# Antibody variants against ribosomal protein bS18-alanine N-acetyltransferase

The target is [ribosomal protein bS18]-alanine N-acetyltransferase from Alphaproteobacteria.

Target sequence: MRLEVLHIAHSEMIAHLHKESFDENWSIQAFADLVGLPATFGFMAHLQDQPAGFILCQGDEVEAEIITIATSPDFRRQGLAKALLRQACEKTKRMFLEVDEMNKGAIVFYKTMGFSQIARRKNYYTHSKAPKTDALVMERKND

Starting Fv, with heavy (HC) and light (LC) chains each numbered sequentially: VH: QVQLVQSGAEVKKPGASVKVSCKAFGLISHLGLTHWVRQAPGQGLEWVGWIKPADGNTNYAQKFQGRVTMTRDTSISTAYMELSRLRSDDTAVYYCARDTLTTGALIIWGQGTMVTVSS VL: DIQMTQSPSSVSASVGDRVTIACRASESIGNQLNWYQQRPGKAPQLLIYAASNLQSGVPSRFSGSGSGTDFTLTINSLQPEDFATYYCQQNYNATYTFGGGTKLEIK

Here is the predicted structure of the unmutated complex.
Amino acid sequence: MRLEVLHIAHSEMIAHLHKESFDENWSIQAFADLVGLPATFGFMAHLQDQPAGFILCQGDEVEAEIITIATSPDFRRQGLAKALLRQACEKTKRMFLEVDEMNKGAIVFYKTMGFSQIARRKNYYTHSKAPKTDALVMERKND
Amino acid sequence: QVQLVQSGAEVKKPGASVKVSCKAFGLISHLGLTHWVRQAPGQGLEWVGWIKPADGNTNYAQKFQGRVTMTRDTSISTAYMELSRLRSDDTAVYYCARDTLTTGALIIWGQGTMVTVSS
Amino acid sequence: DIQMTQSPSSVSASVGDRVTIACRASESIGNQLNWYQQRPGKAPQLLIYAASNLQSGVPSRFSGSGSGTDFTLTINSLQPEDFATYYCQQNYNATYTFGGGTKLEIK
């Protein structure tokens, strides 16, 4: 597994990885715009010389938020999400994220990684053919 | 430095529509909501609704259901509020504002857009 | 849905005074209440979030307290720049309703 710093040239790759993991589709240009912002940071993970996952964050060395994290279905259970999250958390003292209340697997994962729930945003997530769901806002204090 | 810059003042006749824009400059939380809040002359703040920039999900105050539409264009970091079937009591300054995960509150405000509805 | 009631609607006070402004929610909102200051002709500015947390750059003479349905904003030792209108606002549910405002005027 090889981690590299995320840069704008990865925008098509990360749009593809994101599309594979989520119902919502962010355009290549949307990712390029985000990655191009000064406070955006993140990492790309490669496995077997292939793009395998990424994490995109926004903030500074004091506080940051995870904008999104995605791993390829082809490389599940290889510790990619854990490696990406650990690397991102080294860049800031406090990391924030939001997660769908219905995504029990992700909630357990973030708790295992040291996050705790600090707030709730009602009706934050839209689903086709299902009621909206709340976001849980979670925080990890890093050393 | 984070800024929200809104489109200029509008004068409209009753029955028309107005569309106000709100462009973000600088570091803006992508996970934050963009809110619209209005203030009639001499009156208090009135929450109109929010839009989630990432997916376009919206929630409107009941008073505005059916008359307000909020949209966004993430490629230019711009949110929009359109209010239709205008009445004279829609005369107000319309603010856009952003929340953040860290505060859960409206920390960043645009300069406001005066919308005047008169015949 | 959630209605926010502020009192008083206005208050006259002198520089150096202590002022308390009340805000009541129509149902429990935990600590999800924010306070804003608005000077004439300006956009509102955040003072306090989550009932009691002072926003960065806000003077320590401002404080917030309360939980559930009853909240207060306290301003100790008023300064000339504190004469403004103050709003509470809930962010507990998907709506973000404001209180009616309290205008603080110089006596």

All structures and binding outcomes here are predicted, not measured.

## The heavy-chain loops

The first variant makes HC L33E in the starting design, our initial reference, where this CDR-H1 leucine rests against target Arg121 and Tyr124. Predicted binding is weaker. No reliable pose emerges, but losing nonpolar packing probably costs more than pairing with the arginine could repay.

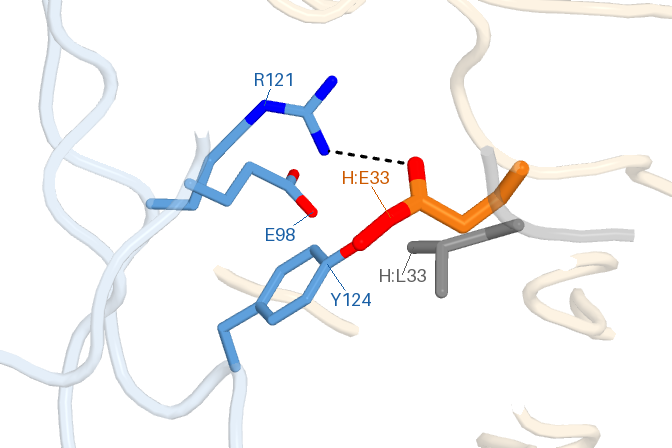
HC L33E, with the old side chain gray, the new one orange, and target Glu98, Arg121 and Tyr124 blue. Here and below, any dashes link polar atoms that lie close in one sampled model; a bond that most other predictions lack is treated as absent in the text.

HC G32R replaces a glycine that has no consistent contact with the target. The substitution is expected to reduce affinity. Its placement is uncertain, though a long, charged side chain may not fit here.

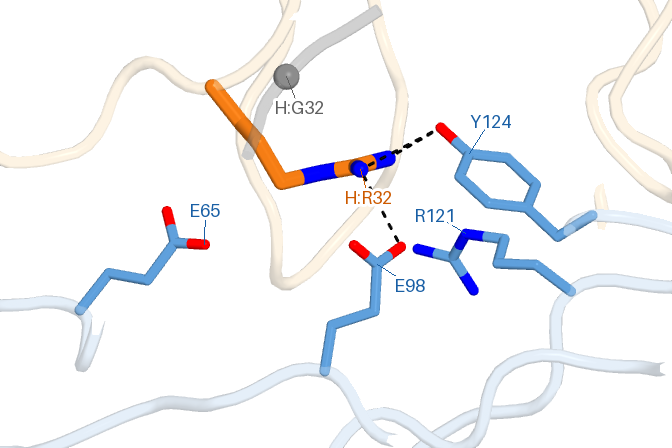
HC G32R with target Glu65, Glu98, Arg121 and Tyr124.

In CDR-H3, HC L101W changes a leucine lying against target Glu65, Phe96, Leu97 and Val137. It is predicted to be harmful. The complex cannot be modelled with confidence; tryptophan may be too large for this patch of strands.

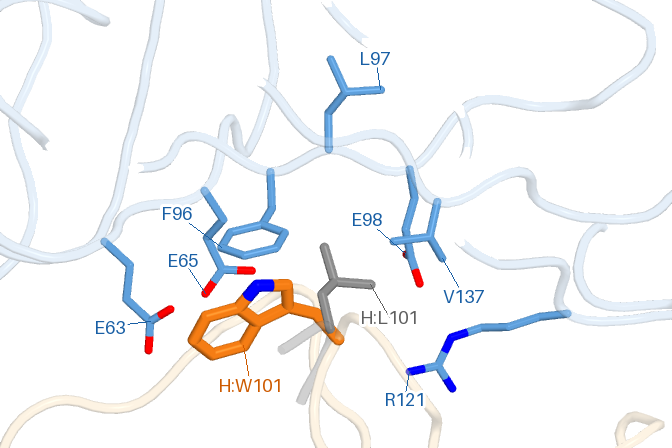
HC L101W with target Glu65, Phe96, Leu97 and Val137.

HC H30N and HC K52E come together. The histidine touches target Leu34 and Ile67 and hydrogen-bonds through its backbone to Gln58, while the CDR-H2 lysine lies against target Tyr124. Predicted binding is much weaker. With no dependable pose, lost packing and charge reversal are both possible causes.

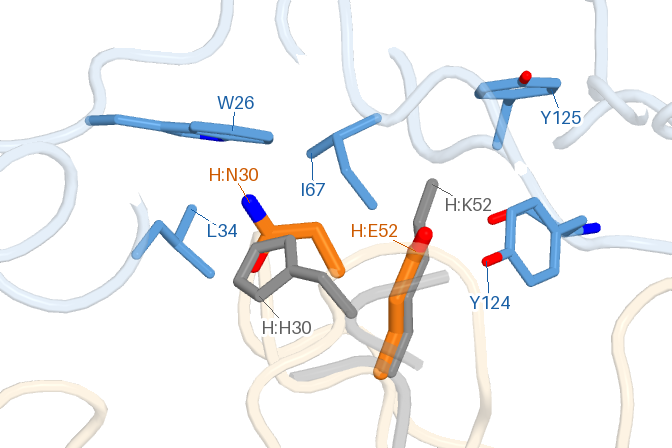
HC H30N and K52E overlaid on the reference pose, with target Leu34, Ile67 and Tyr124.

HC K52Y alone replaces the lysine beside target Tyr124 with an aromatic residue. This is expected to reduce affinity sharply. The geometry is unresolved, but a rigid ring may be a poor substitute for a flexible, charged chain.

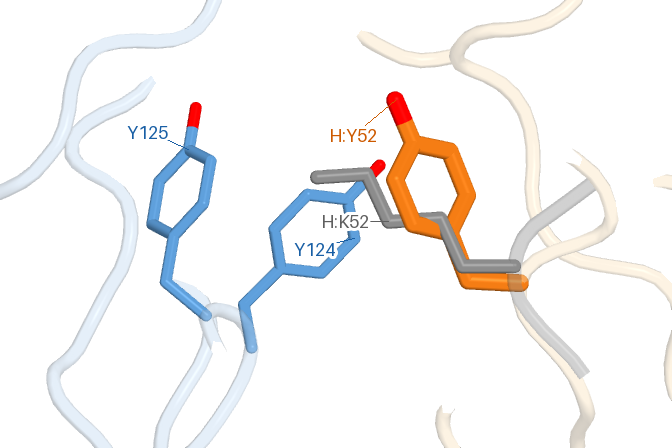
HC K52Y with target Tyr124 and Tyr125.

HC K52M exchanges the same lysine, against target Tyr124, for a similarly flexible but neutral residue. Predicted binding is far weaker. Again no pose is trustworthy, yet every replacement tried here removes the positive amine, which suggests that this group matters.

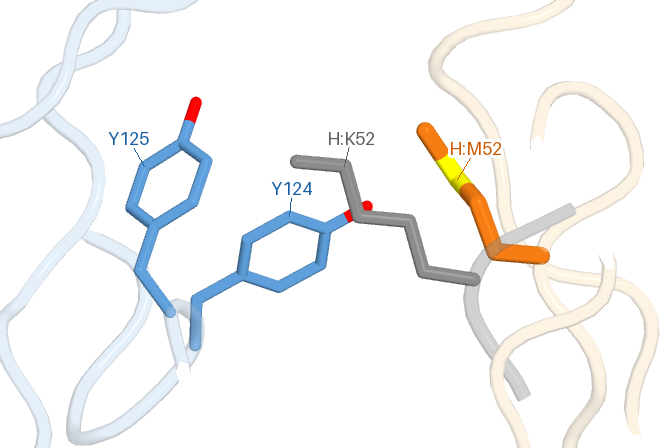
HC K52M with target Tyr124 and Tyr125.

HC G32A adds a methyl group to the glycine that lacks a steady target partner. It is predicted to be helpful, and the variant becomes the reference. Alanine only grazes target Arg121, but HC His30 gains packing against target Gln58 and a backbone hydrogen bond to Glu65. HC Leu27 and Leu101 lose contact with target Ala39 and Glu65 respectively, and HC Asp73 nears the like-charged target Asp33. The benefit may be indirect, with alanine restricting the loop's flexibility while adding little bulk.

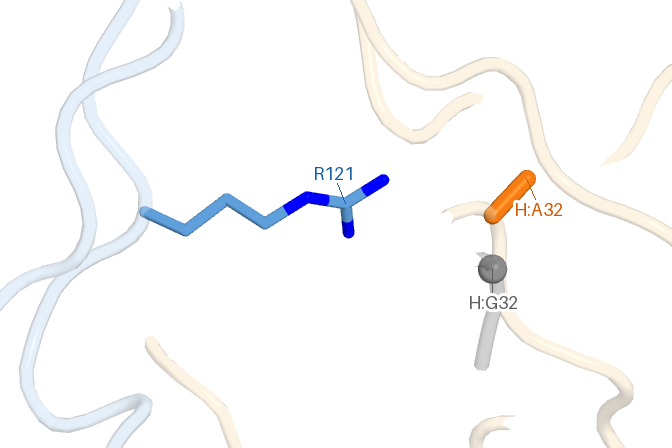
HC G32A with target Arg121.

## CDR-L3 with CDR-H2 and CDR-H3

The next variant combines HC A54V with LC A94S. HC Ala54 brushes target Trp26 and Ile67, and LC Ala94 shares a backbone-to-backbone hydrogen bond with target Lys122. The pair is expected to enhance affinity, and both substitutions enter the reference. Valine settles against target Trp26 and Leu34, while serine keeps the backbone bond and adds one from its hydroxyl to the Lys122 backbone. HC Leu31 also reaches target Glu98, and HC Lys52 hydrogen-bonds to target Tyr124. Fuller hydrophobic packing and added hydrogen bonds could both contribute, so neither substitution can be credited alone.

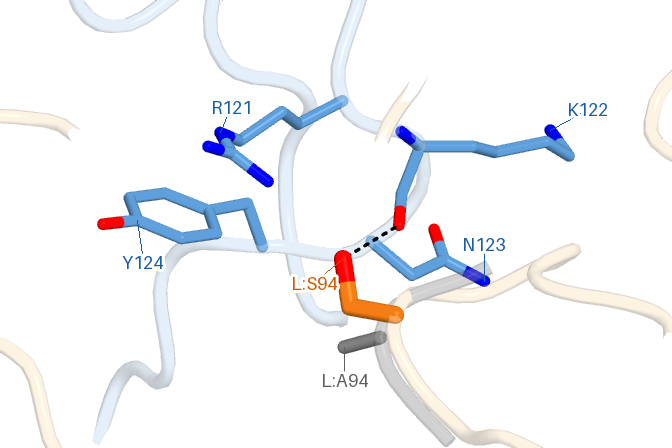
LC A94S with target Arg121, Lys122, Asn123 and Tyr124.

LC N93Q lengthens an asparagine that both touches and hydrogen-bonds to target Asn123. Predicted binding is weaker. Glutamine makes only glancing contact, and LC Ser94 loses its side-chain bond to target Lys122, although the HC Thr100 backbone gains one to target Arg121. The extra methylene probably upsets a closely spaced polar network.

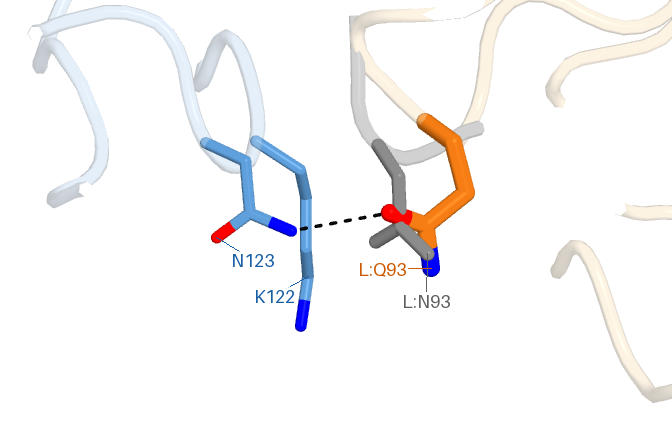
LC N93Q with target Lys122 and Asn123.

LC S94G removes the side chain of the serine bonded to the target Lys122 backbone. The substitution is predicted to be harmful. Glycine scarcely meets Lys122, and hydrogen bonds from LC Asn93 to target Asn123 and from HC Lys52 to target Tyr124 disappear. Some CDR-H1 contacts are gained, but apparently cannot offset a missing hydroxyl and a looser loop.

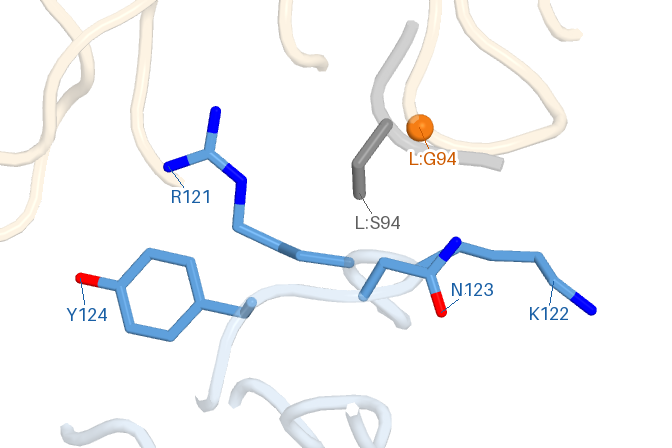
LC S94G with target Lys122, Asn123 and Tyr124.

HC G104D and LC Y92F alter a glycine that skims target Arg121 and a tyrosine resting on target Lys122. Together they are expected to reduce affinity. Aspartate forms a salt bridge with Arg121 and phenylalanine preserves the packing, so the contacts leave this result unexplained.

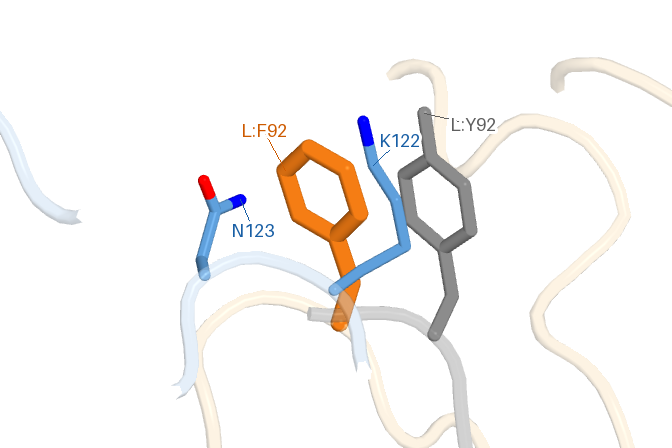
LC Y92F with target Lys122 and Asn123.

## The heavy chain around target Glu65 and Arg121

HC L101F replaces the leucine that now sits on target Phe96 and Val137. Predicted binding is weaker. Phenylalanine keeps both contacts, reaches target Glu65 and makes a backbone hydrogen bond to target Arg121, while HC Thr74 leaves target Leu34. The local contacts offer no clear explanation, though a bulkier residue may shift the whole antibody.

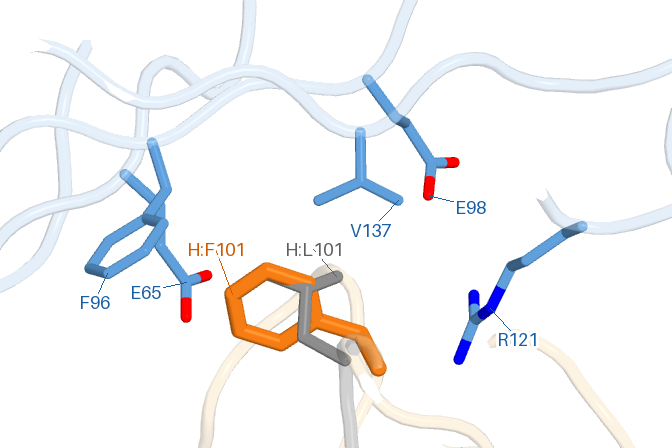
HC L101F with target Glu65, Phe96, Arg121 and Val137.

HC L101D puts an acid in place of that same leucine on target Phe96 and Val137. It is predicted to be very harmful. The packing vanishes and the carboxylate lies near target Glu65, so repulsion probably compounds the loss of hydrophobic contact.

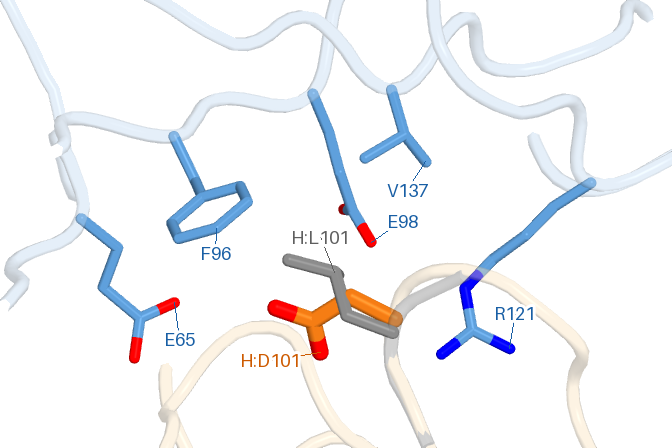
HC L101D with target Glu65, Phe96 and Val137.

HC A32F with HC L33A moves bulk along CDR-H1, where the alanine lightly touches target Arg121 and the leucine covers target Arg121 and Tyr124. Predicted binding is much weaker. HC Phe32 only brushes target Glu65 and Tyr124, HC Ala33 has no lasting contact, and the backbones of HC His30 and Leu31 lose their bonds to Glu65. Crowding at one position, a gap at the other, or both may be responsible.

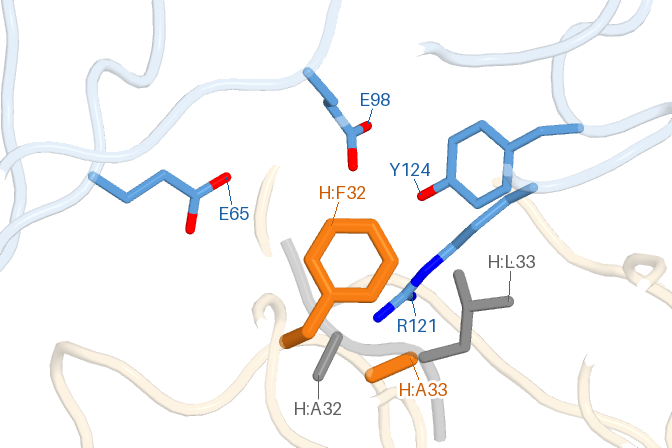
HC A32F and L33A with target Glu65, Arg121 and Tyr124.

HC L33Q and HC D55M change the leucine on target Arg121 and Tyr124 and an aspartate lying against target Trp26. The combination is expected to reduce affinity greatly. Glutamine hydrogen-bonds to both of leucine's partners and methionine still meets Trp26, but the CDR-H1 backbone bonds to target Glu65 are lost. Taken with HC L33E, this suggests that polar contacts replace leucine's packing poorly, although methionine may share the cost.

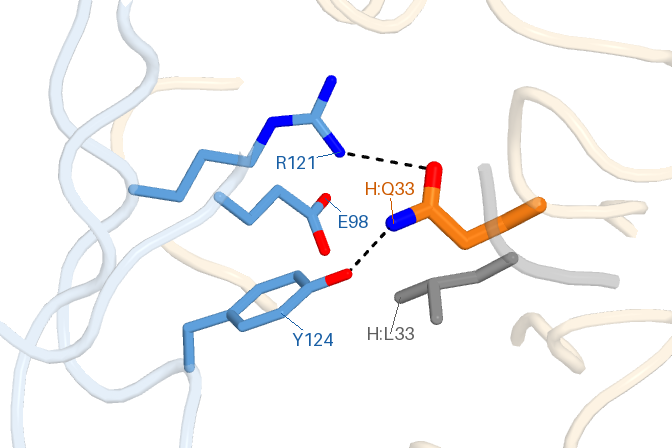
HC L33Q with target Glu98, Arg121 and Tyr124.

## Contacts at target Asn123 and Gln58

LC N93E introduces a longer, acidic residue where asparagine nestles against target Asn123 and hydrogen-bonds to it. It is predicted to be harmful. Glutamate keeps a hydrogen bond but not the packing, and the LC Ser94 hydroxyl switches from the backbone of target Lys122 to that of Asn123. As with glutamine, added length seems to disturb the neighboring serine.

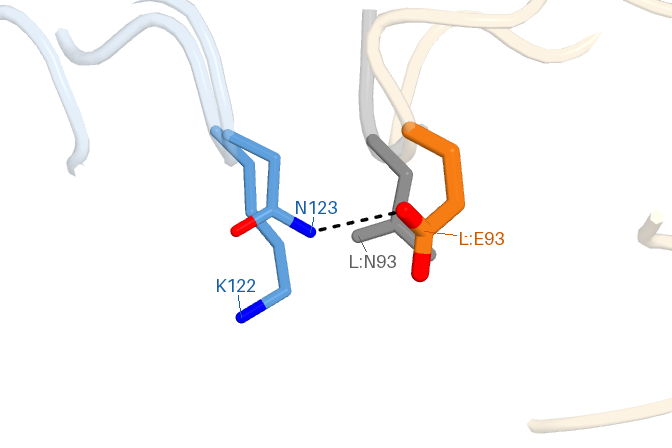
LC N93E with target Lys122 and Asn123.

HC H30L replaces a histidine that now touches and hydrogen-bonds to target Gln58, with its backbone bonded to target Glu65. Predicted binding is stronger, and this variant becomes the reference. Leucine fits against target Leu37, Gln58 and Ile67, and its backbone bonds to Gln58. HC Leu27 gains contact with target Gln58, while HC Leu31 gains target Ile67 but gives up Leu97 and its backbone bond to Glu65. An aliphatic side chain probably suits this largely nonpolar patch better than histidine does.

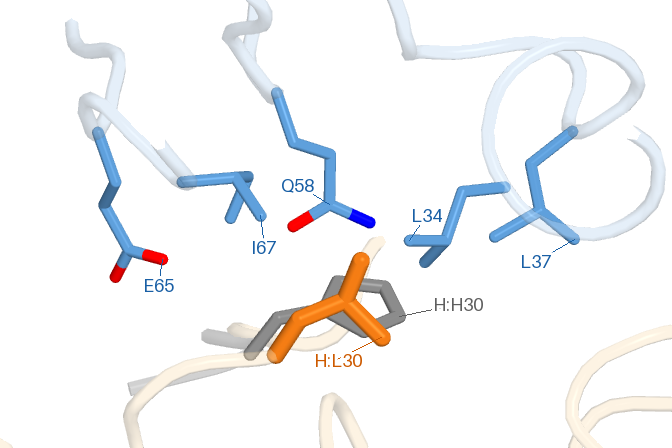
HC H30L with target Leu37, Gln58, Glu65 and Ile67.

## The whole interface

The best design in the series carries HC H30L, HC G32A, HC A54V and LC A94S. Its interface is confidently modelled, and its predicted binding is far stronger than that of the starting design.

Final Fv: VH: QVQLVQSGAEVKKPGASVKVSCKAFGLISLLALTHWVRQAPGQGLEWVGWIKPVDGNTNYAQKFQGRVTMTRDTSISTAYMELSRLRSDDTAVYYCARDTLTTGALIIWGQGTMVTVSS VL: DIQMTQSPSSVSASVGDRVTIACRASESIGNQLNWYQQRPGKAPQLLIYAASNLQSGVPSRFSGSGSGTDFTLTINSLQPEDFATYYCQQNYNSTYTFGGGTKLEIK

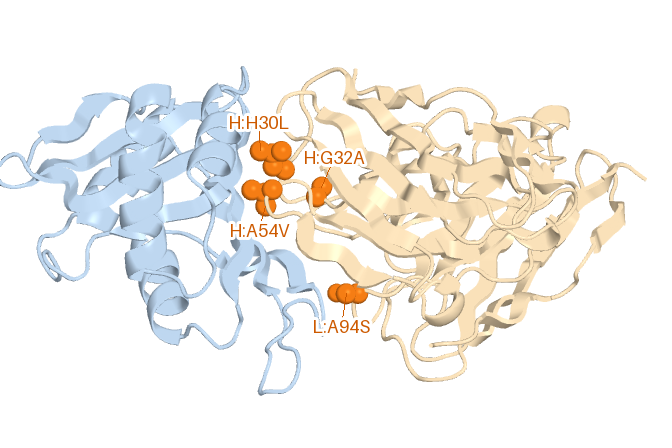
The final complex, with the target pale blue, the binder pale orange and side chains that differ from the start as orange spheres.

The predictions favor medium-sized aliphatic side chains across the heavy-chain loops: HC Leu30 against target Leu37 and Ile67, HC Leu33 against target Arg121 and Tyr124, and HC Leu101 against target Val137. HC position 32 does best with alanine. HC Val54 on target Trp26 and Leu34 fits this pattern, though its support comes only from a paired substitution.

Among polar residues, the predictions favor HC Lys52, which in the final model forms a salt bridge with target Glu98 and a hydrogen bond to Tyr124, and the short LC Asn93 and Ser94 beside the target's Lys122 loop. They argue against losing the positive charge at HC 52, placing bulk at HC 32, making HC 33 polar, putting an aromatic or acidic residue at HC 101, lengthening LC 93, or using glycine at LC 94.